# Exploring mutations in a minibinder against NusG

The target is the transcription termination/antitermination protein NusG, from the Terrabacteria group.

Target sequence: MDKQWYVVHTLTGKENKVKISIEKVAAARDLSHLLGHILVPTETEIRSAAGKRREVQRKLYPGYVLVESVLTDELRNIIQQTSGVTHFVSSGAQPVPLKRSEVENILQTIGEEAQRPKAIWSMDQSVRVTEGPFSEFSGKIVEVNAEKETVKVLISIFGRETPVELDFTQIEKL

Starting minibinder: PEYPAEYYAGEREAYLAQMKRAYEYYKDYEDEDIEEFKRLIELIENGPLSDEEFAEAMNKAYEIYMRFVRRYFQ

The two are predicted to dock like this:
């Protein structure tokens, strides 16, 4: 089943709380496999004044959260009942997924893009994880599945080496 | 197996940095495991810990973090 991107309207200022709440309730219902990324679109602005630089985060769509999911009726009801959620962006009673081009534009704007393999991955290669709960962790590739476009990486997590399966888009060369 | 204190010295700083980055990423979940993870960071920072105490903290940190990850990202 293919995940699609949906737009969820929230109370302004509740976007991150809604994101976390959806993840928590889906986990409690054993539905986390139906979720992909949940994004609160922001743009990082670098401002320079008097030779100093700082990063300022600015919300691109206040009151909106993007949810990548296989949107079953159960998951839709969970999201709609989440505190801070007002409604899905819908046509009639049905949530409308974003078109692929709309998703790509939003992801490019927020500086998030799919990590596509630009080189062939091989055994024993050192990589850094760029997405997910192991982001910024590193390890060595111990298995490559070119057909699925996945690798198994032996990641060092607080001193323990843990095999984790990752997509080619979730890693980069060290 | 036990490791001598000097074996852990440079690695302790790297592990603590790794824990702090993980905490900053997930602190807004307000999850009891993440709050316990914060307490481990504070325990390590307030040290010094013996080698046994540090190894126990690392084992606990791994267990907590992997439990959190399985809860939300599996």
């Amino acid at each position: 089943m293919d995940k699609q991107w949906y737009v969820v309207h929230t109370l302004t200022g509740k976007e991150n709380k809604v994101k976390i709440s959806i993840e928590k309730v889906a986990a409690a219902r054993d539905l986390s496999h139906l979720l992909g990324h949940i994004l609160v679109p922001t743009e990082t602005e670098i401002r320079s004044a008097a030779g100093k630089r700082r990063e300022v985060q600015r919300k691109l769509y206040p009151g909106y959260v993007l949810v990548e999911s296989v949107l079953t009726d159960e998951l839709r009801n969970i999201i709609q009942q989440t505190s801070g959620v007002t409604h899905f962006v819908s046509s009639g009673a049905q949530p409308v997924p974003l078109k692929r081009s709309e998703v790509e534009n939003i992801l490019q704007t927020i500086g998030e893009e799919a990590q596509r393999p630009k080189a062939i991955w091989s055994m024993d290669q050192s990589v850094r994880v760029t997405e997910g709960p192991f982001s910024e962790f590193s390890g060595k590739i111990v298995e490559v599945n070119a057909e699925k476009e996945t690798v198994k990486v032996l990641i060092s997590i607080f001193g323990r080496e843990t095999p984790v399966e990752l997509d080619f888009t979730q890693i980069e060369k060290l | 197996p036990e490791y001598p204190a000097e074996y852990y010295a440079g690695e302790r700083e790297a592990y603590l940095a790794q824990m702090k980055r993980a905490y900053e990423y997930y602190k807004d979940y307000e999850d009891e495991d993440i709050e316990e993870f914060k307490r481990l960071i504070e325990l390590i920072e307030n040290g010094p810990l013996s080698d046994e105490e540090f190894a126990e903290a690392m084992n606990k940190a791994y267990e907590i973090y992997m439990r959190f990850v399985r809860r939300y990202f599996q």

All structures and outcomes here are a model's predictions, plausible but untested by experiment.

## M58L

Q: What does leucine do in place of the binder's Met58, in helix 3?

A: The variant comes out ahead in the prediction and becomes the current lead. Methionine only grazes the target's Phe158, while leucine rests against it. The branched side chain probably fits this greasy ring better.

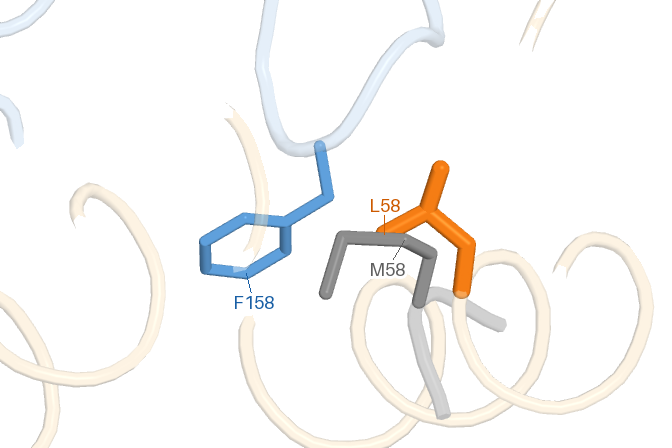
M58L beside target Phe158, with the old side chain gray, the new one orange and target residues blue. Dashes in these pictures mark polar contacts in a single prediction; the text goes by what most predictions agree on, which may be fewer bonds.

## L58P

Q: And proline at the same position?

A: Predicted binding weakens. Contact with target Phe158 fades, binder Tyr15 leaves target Gly159, and binder Asn59 loses its hydrogen bond to target Arg160. Proline lacks a backbone NH and may distort the helix.

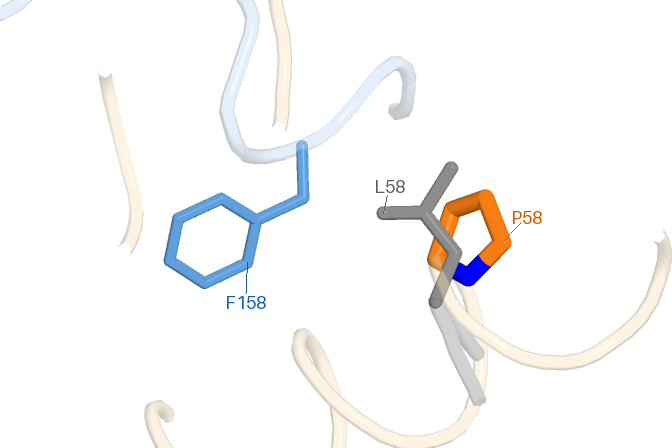
L58P and target Phe158, with the old binder laid onto the new pose.

## Q18D + Y25R + E30P + A61H

Q: How do these mutations, spread along the binder, fare together?

A: They fall behind in the prediction. In helix 1, Asp18 still touches target Phe137 and Phe158 but lacks glutamine's hydrogen bonds to the backbone of target Ser156 and Phe158. Binder Arg25 forms a salt bridge with target Glu136, while the loop's Pro30 makes no lasting contact. His61 in helix 3 meets Phe158, but binder Phe37 leaves it. No single mutation can be blamed.

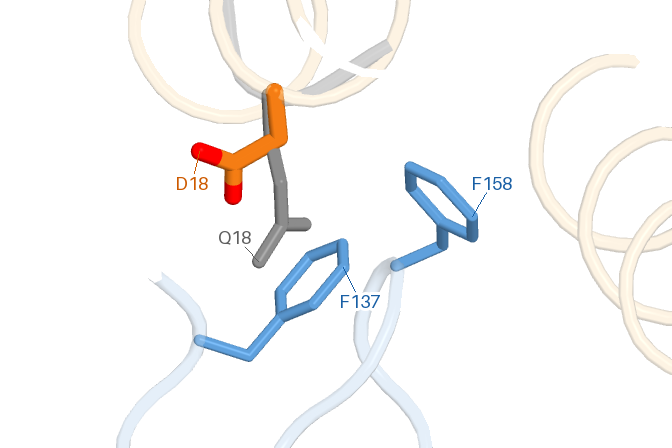
Q18D with target Phe137 and Phe158, the old binder laid onto the new pose.

## M19W

Q: What if the binder's Met19, in helix 1, becomes tryptophan?

A: The variant is predicted to bind more weakly. Both side chains lie against target Phe158, but the pose shifts, perhaps to accommodate the bulk. Binder Tyr25 and Tyr26 reach target Thr12, and binder Gln18 loses its bond to target Ser156.

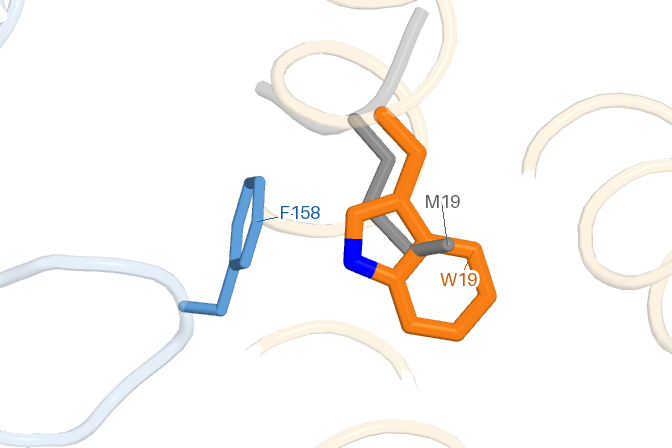
M19W and target Phe158, with the old binder laid onto the new pose.

## Y25R

Q: How does arginine at binder position 25 do alone?

A: It is predicted to bind more tightly and joins Leu58 in the current lead. Tyrosine only brushes target Gly132, whereas arginine leans on target Ser135 and forms a salt bridge with Glu136. Binder Arg21 now pairs with that glutamate too, although Leu58 eases away from target Phe158. Positive charge seems to suit this acidic spot.

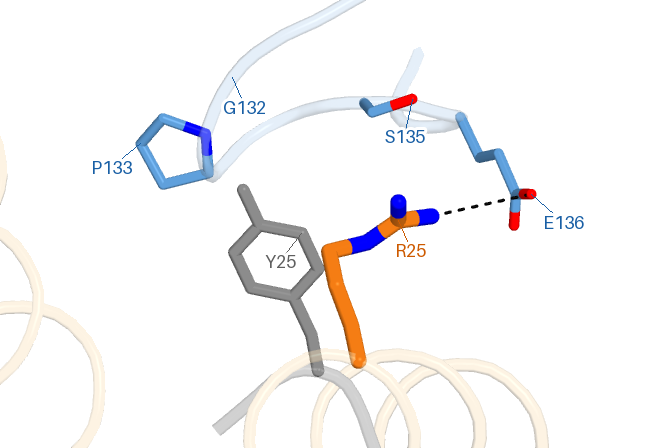
Y25R with target Gly132, Pro133, Ser135 and Glu136.

## Y65W

Q: What happens when tryptophan replaces the binder's Tyr65, in helix 3?

A: The variant comes out behind in the prediction. Tryptophan keeps contact with target Phe158 but loses the hydrogen bond to target Pro133's backbone, probably because it has no hydroxyl. The bond from binder Asn59 to target Arg160 also disappears.

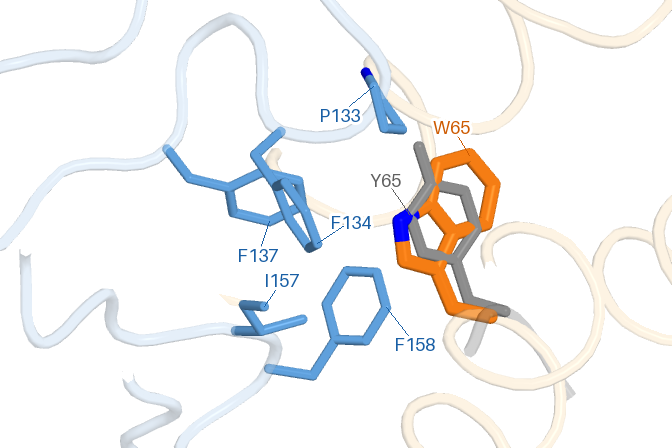
Y65W with target Pro133, Phe134, Phe137, Ile157 and Phe158.

## R25P

Q: What does proline do in place of the binder's Arg25?

A: The prediction is about level, so arginine stays. Neither binder residue 21 nor 25 now pairs with target Glu136, and binder Tyr26 leaves target Pro133. New contacts from binder Ala22 to target Phe137 and binder Leu58 to target Phe158 may compensate. The salt bridges appear dispensable.

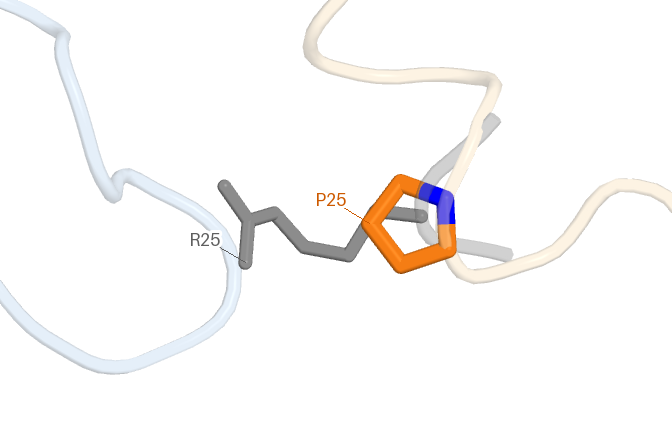
R25P, with the old binder laid onto the new pose and no target residue near enough to draw.

## L58G

Q: How does the binder fare with glycine at position 58?

A: Weaker binding is predicted. Like leucine in the current lead, glycine only skims target Phe158, but binder Asn59 loses its bond to target Arg160. Glycine's flexibility may loosen this stretch of helix.

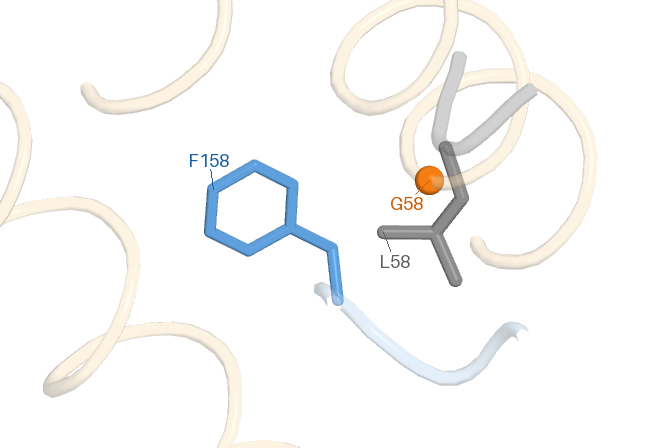
L58G beside target Phe158.

## M66V

Q: What about valine for the binder's Met66, in helix 3?

A: This variant trails in the prediction. Methionine reaches target Phe134, while the shorter valine merely brushes target Thr162. Binder Gln18 also loses its bond to target Ser156. New contacts from binder Ala61 and Tyr65 to the target's phenylalanines apparently do not make up the difference.

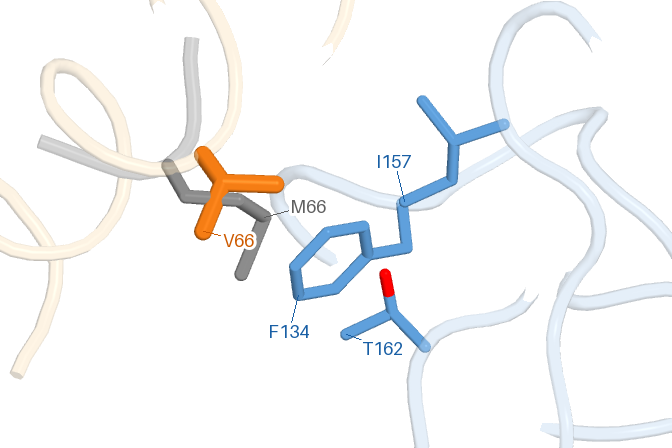
M66V with target Phe134, Ile157 and Thr162.

## Q18E + A61S + Y65N + R71M

Q: What comes of changing binder Gln18 along with three helix 3 residues?

A: The variant lands far behind in the prediction. Glu18 keeps the bond to target Phe158's backbone but not to Ser156. Ser61 and Asn65 touch Phe158, yet Tyr65's bond to target Pro133 is gone, and Met71 makes no lasting contact. Binder Arg21 also releases target Glu136. Losing the tyrosine plausibly contributes, but its share is not isolated.

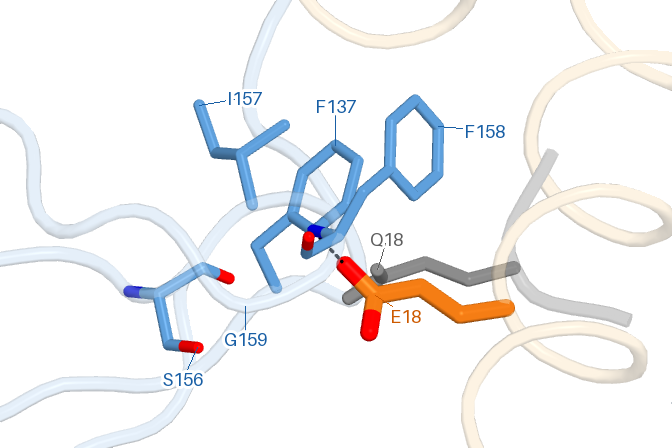
Q18E with target Phe137, Ser156, Ile157, Phe158 and Gly159.

## M19Y + R25E + E63V + V69A

Q: How does this combination across binder helices 1 and 3 perform?

A: It is predicted to bind far more weakly, and the model cannot place it reliably. In the current lead, Met19 touches target Phe158, Arg25 pairs with target Glu136, Glu63 grazes target Arg160, and Val69 covers target Pro133 and Phe134. Charge repulsion at 25 or lost packing at 69 could contribute, but both are guesses.

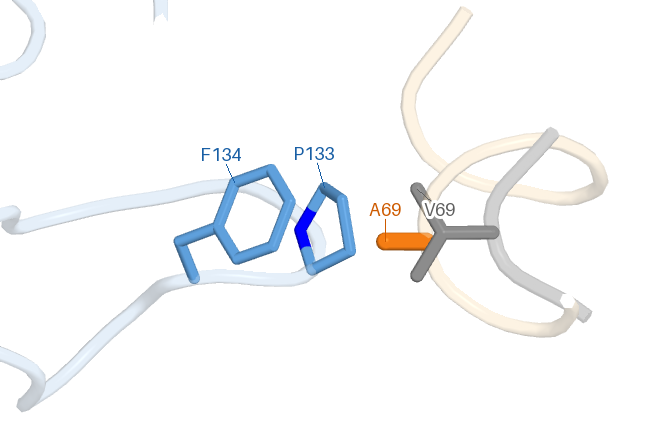
V69A with target Pro133 and Phe134, the variant laid onto the earlier design's pose.

## A22Y

Q: What if the binder's Ala22, in helix 1, grows into tyrosine?

A: Predicted binding is weaker. Alanine sits against target Phe158; tyrosine instead meets target Phe137 and hydrogen-bonds to Ser135's backbone. Binder Gln18 loses its bond to target Ser156, so the ring may be crowding its surroundings.

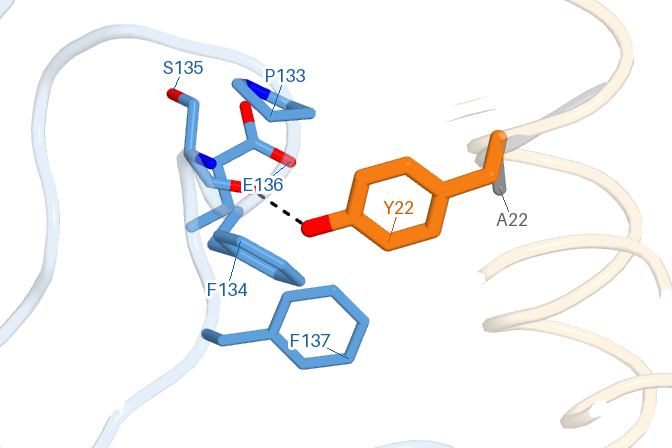
A22Y with target Pro133 through Phe137, the old binder laid onto the new pose.

## R12P + Q18E + L58M + R71K

Q: What follows from pairing two helix 1 mutations with two in helix 3?

A: The variant falls far behind in the prediction. The pose shifts, and binder Glu18, Arg21 and Asn59 lack the earlier links to target Ser156, Glu136 and Arg160, respectively. Met58 still only skims target Phe158, while Pro12 and Lys71 make no steady contact. Proline could disturb helix 1, though the causes cannot be separated.

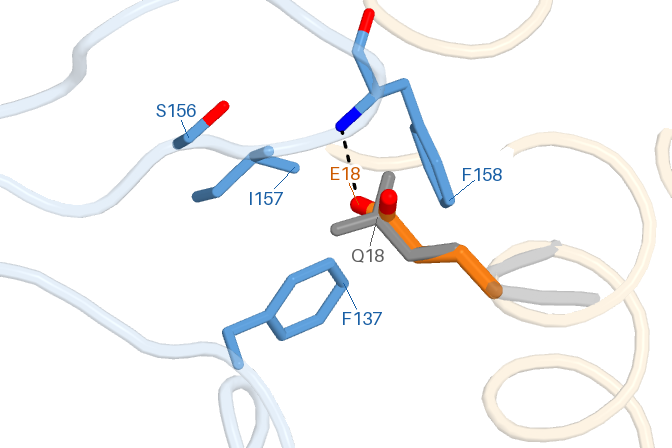
Q18E with target Phe137, Ser156, Ile157 and Phe158, the old binder laid onto the new pose.

## Y3Q + Y26H + L58M + R71K

Q: And L58M and R71K alongside mutations at binder positions 3 and 26?

A: This set comes out ahead in the prediction, and all four enter the current lead. In the opening loop, Gln3 hydrogen-bonds to target Gly159's backbone, where tyrosine made no lasting contact. Binder Tyr8 bonds to target Phe158's backbone, though binder Gln18 releases target Ser156. His26 in helix 1 touches target Pro133 more lightly than tyrosine did, and Met58 and Lys71 make only glancing contacts. The newly anchored loop may explain the gain, but no mutation earns sole credit.

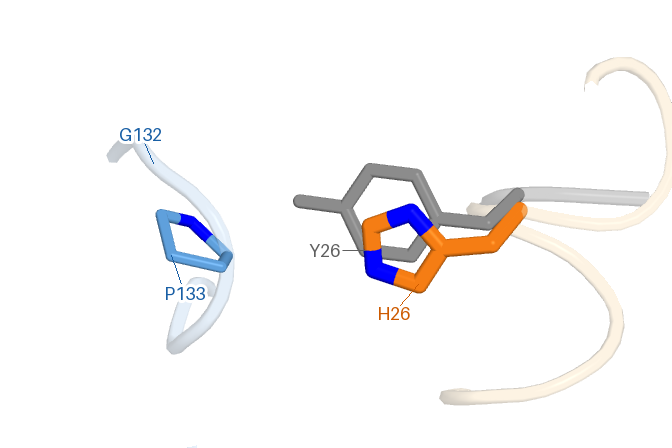
Y26H with target Gly132 and Pro133.

## M19L

Q: How does leucine compare with the binder's Met19?

A: The two are roughly tied in the prediction, and methionine stays. Leucine also rests on target Phe158, now joined by binder Ala22. A similarly sized greasy side chain seems to serve equally well.

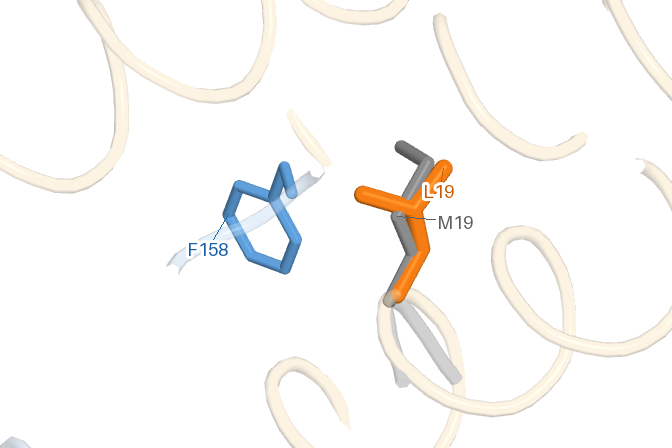
M19L beside target Phe158.

## I64V

Q: What does trimming the binder's Ile64, in helix 3, to valine do?

A: The variant is predicted to bind more weakly. Neither side chain has steady target contact, so the effect is probably indirect. Binder Gln3 and Tyr8 lose their bonds to target Gly159 and Phe158, even as binder His26 and Met58 settle closer to the target.

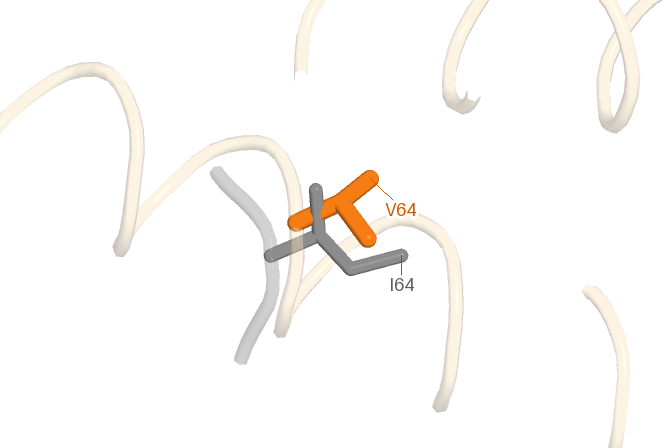
I64V, with no target residue near enough to draw.

## M66Y

Q: What about tyrosine at binder position 66?

A: It comes out behind in the prediction. Tyrosine keeps methionine's contact with target Phe134 and adds Thr162, but binder Tyr65 leaves Phe134 and binder Gln74 leaves target Ser32. Taken with the valine result, this suggests the site suits a long, flexible side chain.

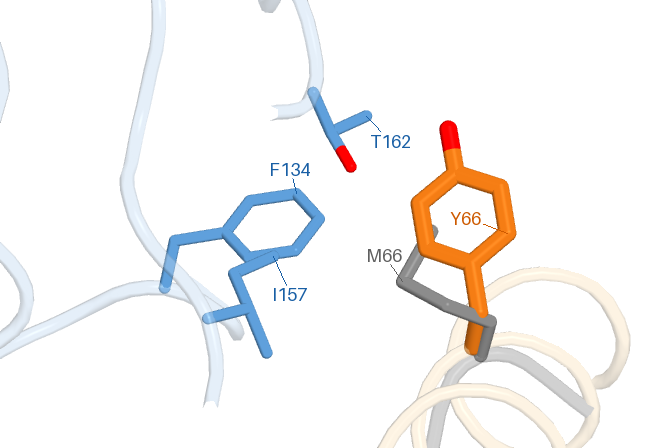
M66Y with target Phe134, Ile157 and Thr162.

## E2P

Q: What happens with proline for the binder's Glu2, in the opening loop?

A: Predicted binding hardly changes, and the mutation is not kept. Proline lies against target Arg160, which glutamate only brushes, while binder Tyr65 loses contact with target Phe134. The two changes may cancel.

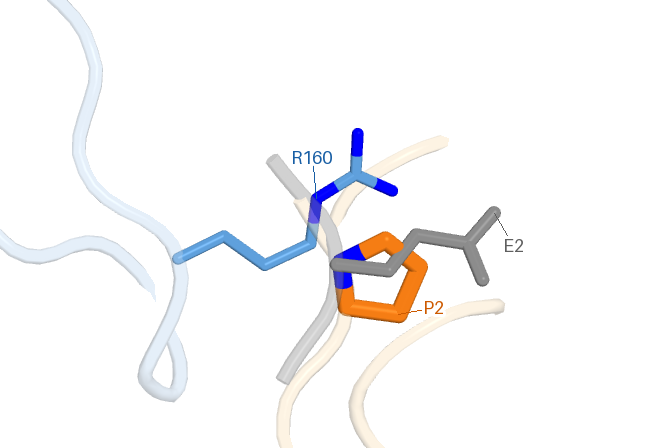
E2P beside target Arg160.

## The resulting design

The best design overall carries Y3Q + Y25R + Y26H + R71K, with position 58 back to methionine. It comes out far ahead of the start in the prediction, with a confidently modelled interface.

Final sequence: PEQPAEYYAGEREAYLAQMKRAYERHKDYEDEDIEEFKRLIELIENGPLSDEEFAEAMNKAYEIYMRFVRKYFQ

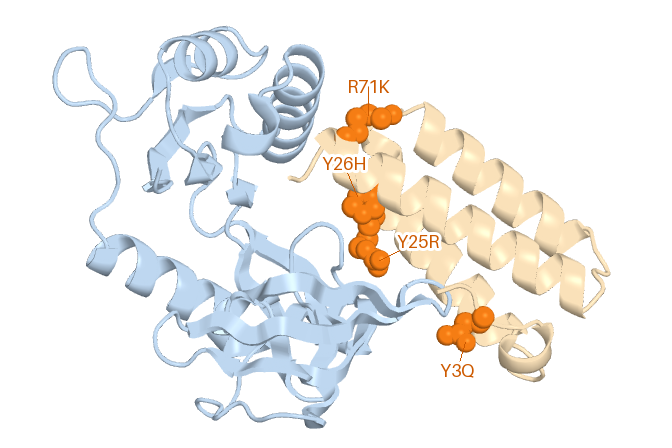
The final complex, with the target pale blue, the binder pale orange and side chains that differ from the start as orange spheres.

## What NusG wants from a binder

The predictions favor a hydrophobic cradle around target Phe158, built from binder Tyr15, Met19, Phe37, Ala61 and Tyr65. Position 19 accepts methionine or leucine, while a small alanine suits position 22. Binder Tyr65, Met66 and Val69 cover target Pro133 and Phe134, with tyrosine preferred at 65 and flexible methionine at 66. Binder Tyr29 and Tyr72 meet the target helix around Glu23 and Lys24.

Polar groups secure the edges. Binder Gln3, Tyr8 and Gln18 bond to the target backbone at Phe158 and Gly159, while binder Asn59 and Tyr62 bond to target Arg160 and Thr162. Arginine at binder position 25 is favored over tyrosine opposite target Glu136, although proline does about as well.

The predictions disfavor proline or glycine at binder position 58, tryptophan at 19 or 65, tyrosine at 22 or 66, and valine at 64 or 66. Acidic residues at 18 also look risky, though they appear only in combinations. Above all, the predictions favor preserving the surrounding fit, since a new contact often comes with a loss elsewhere.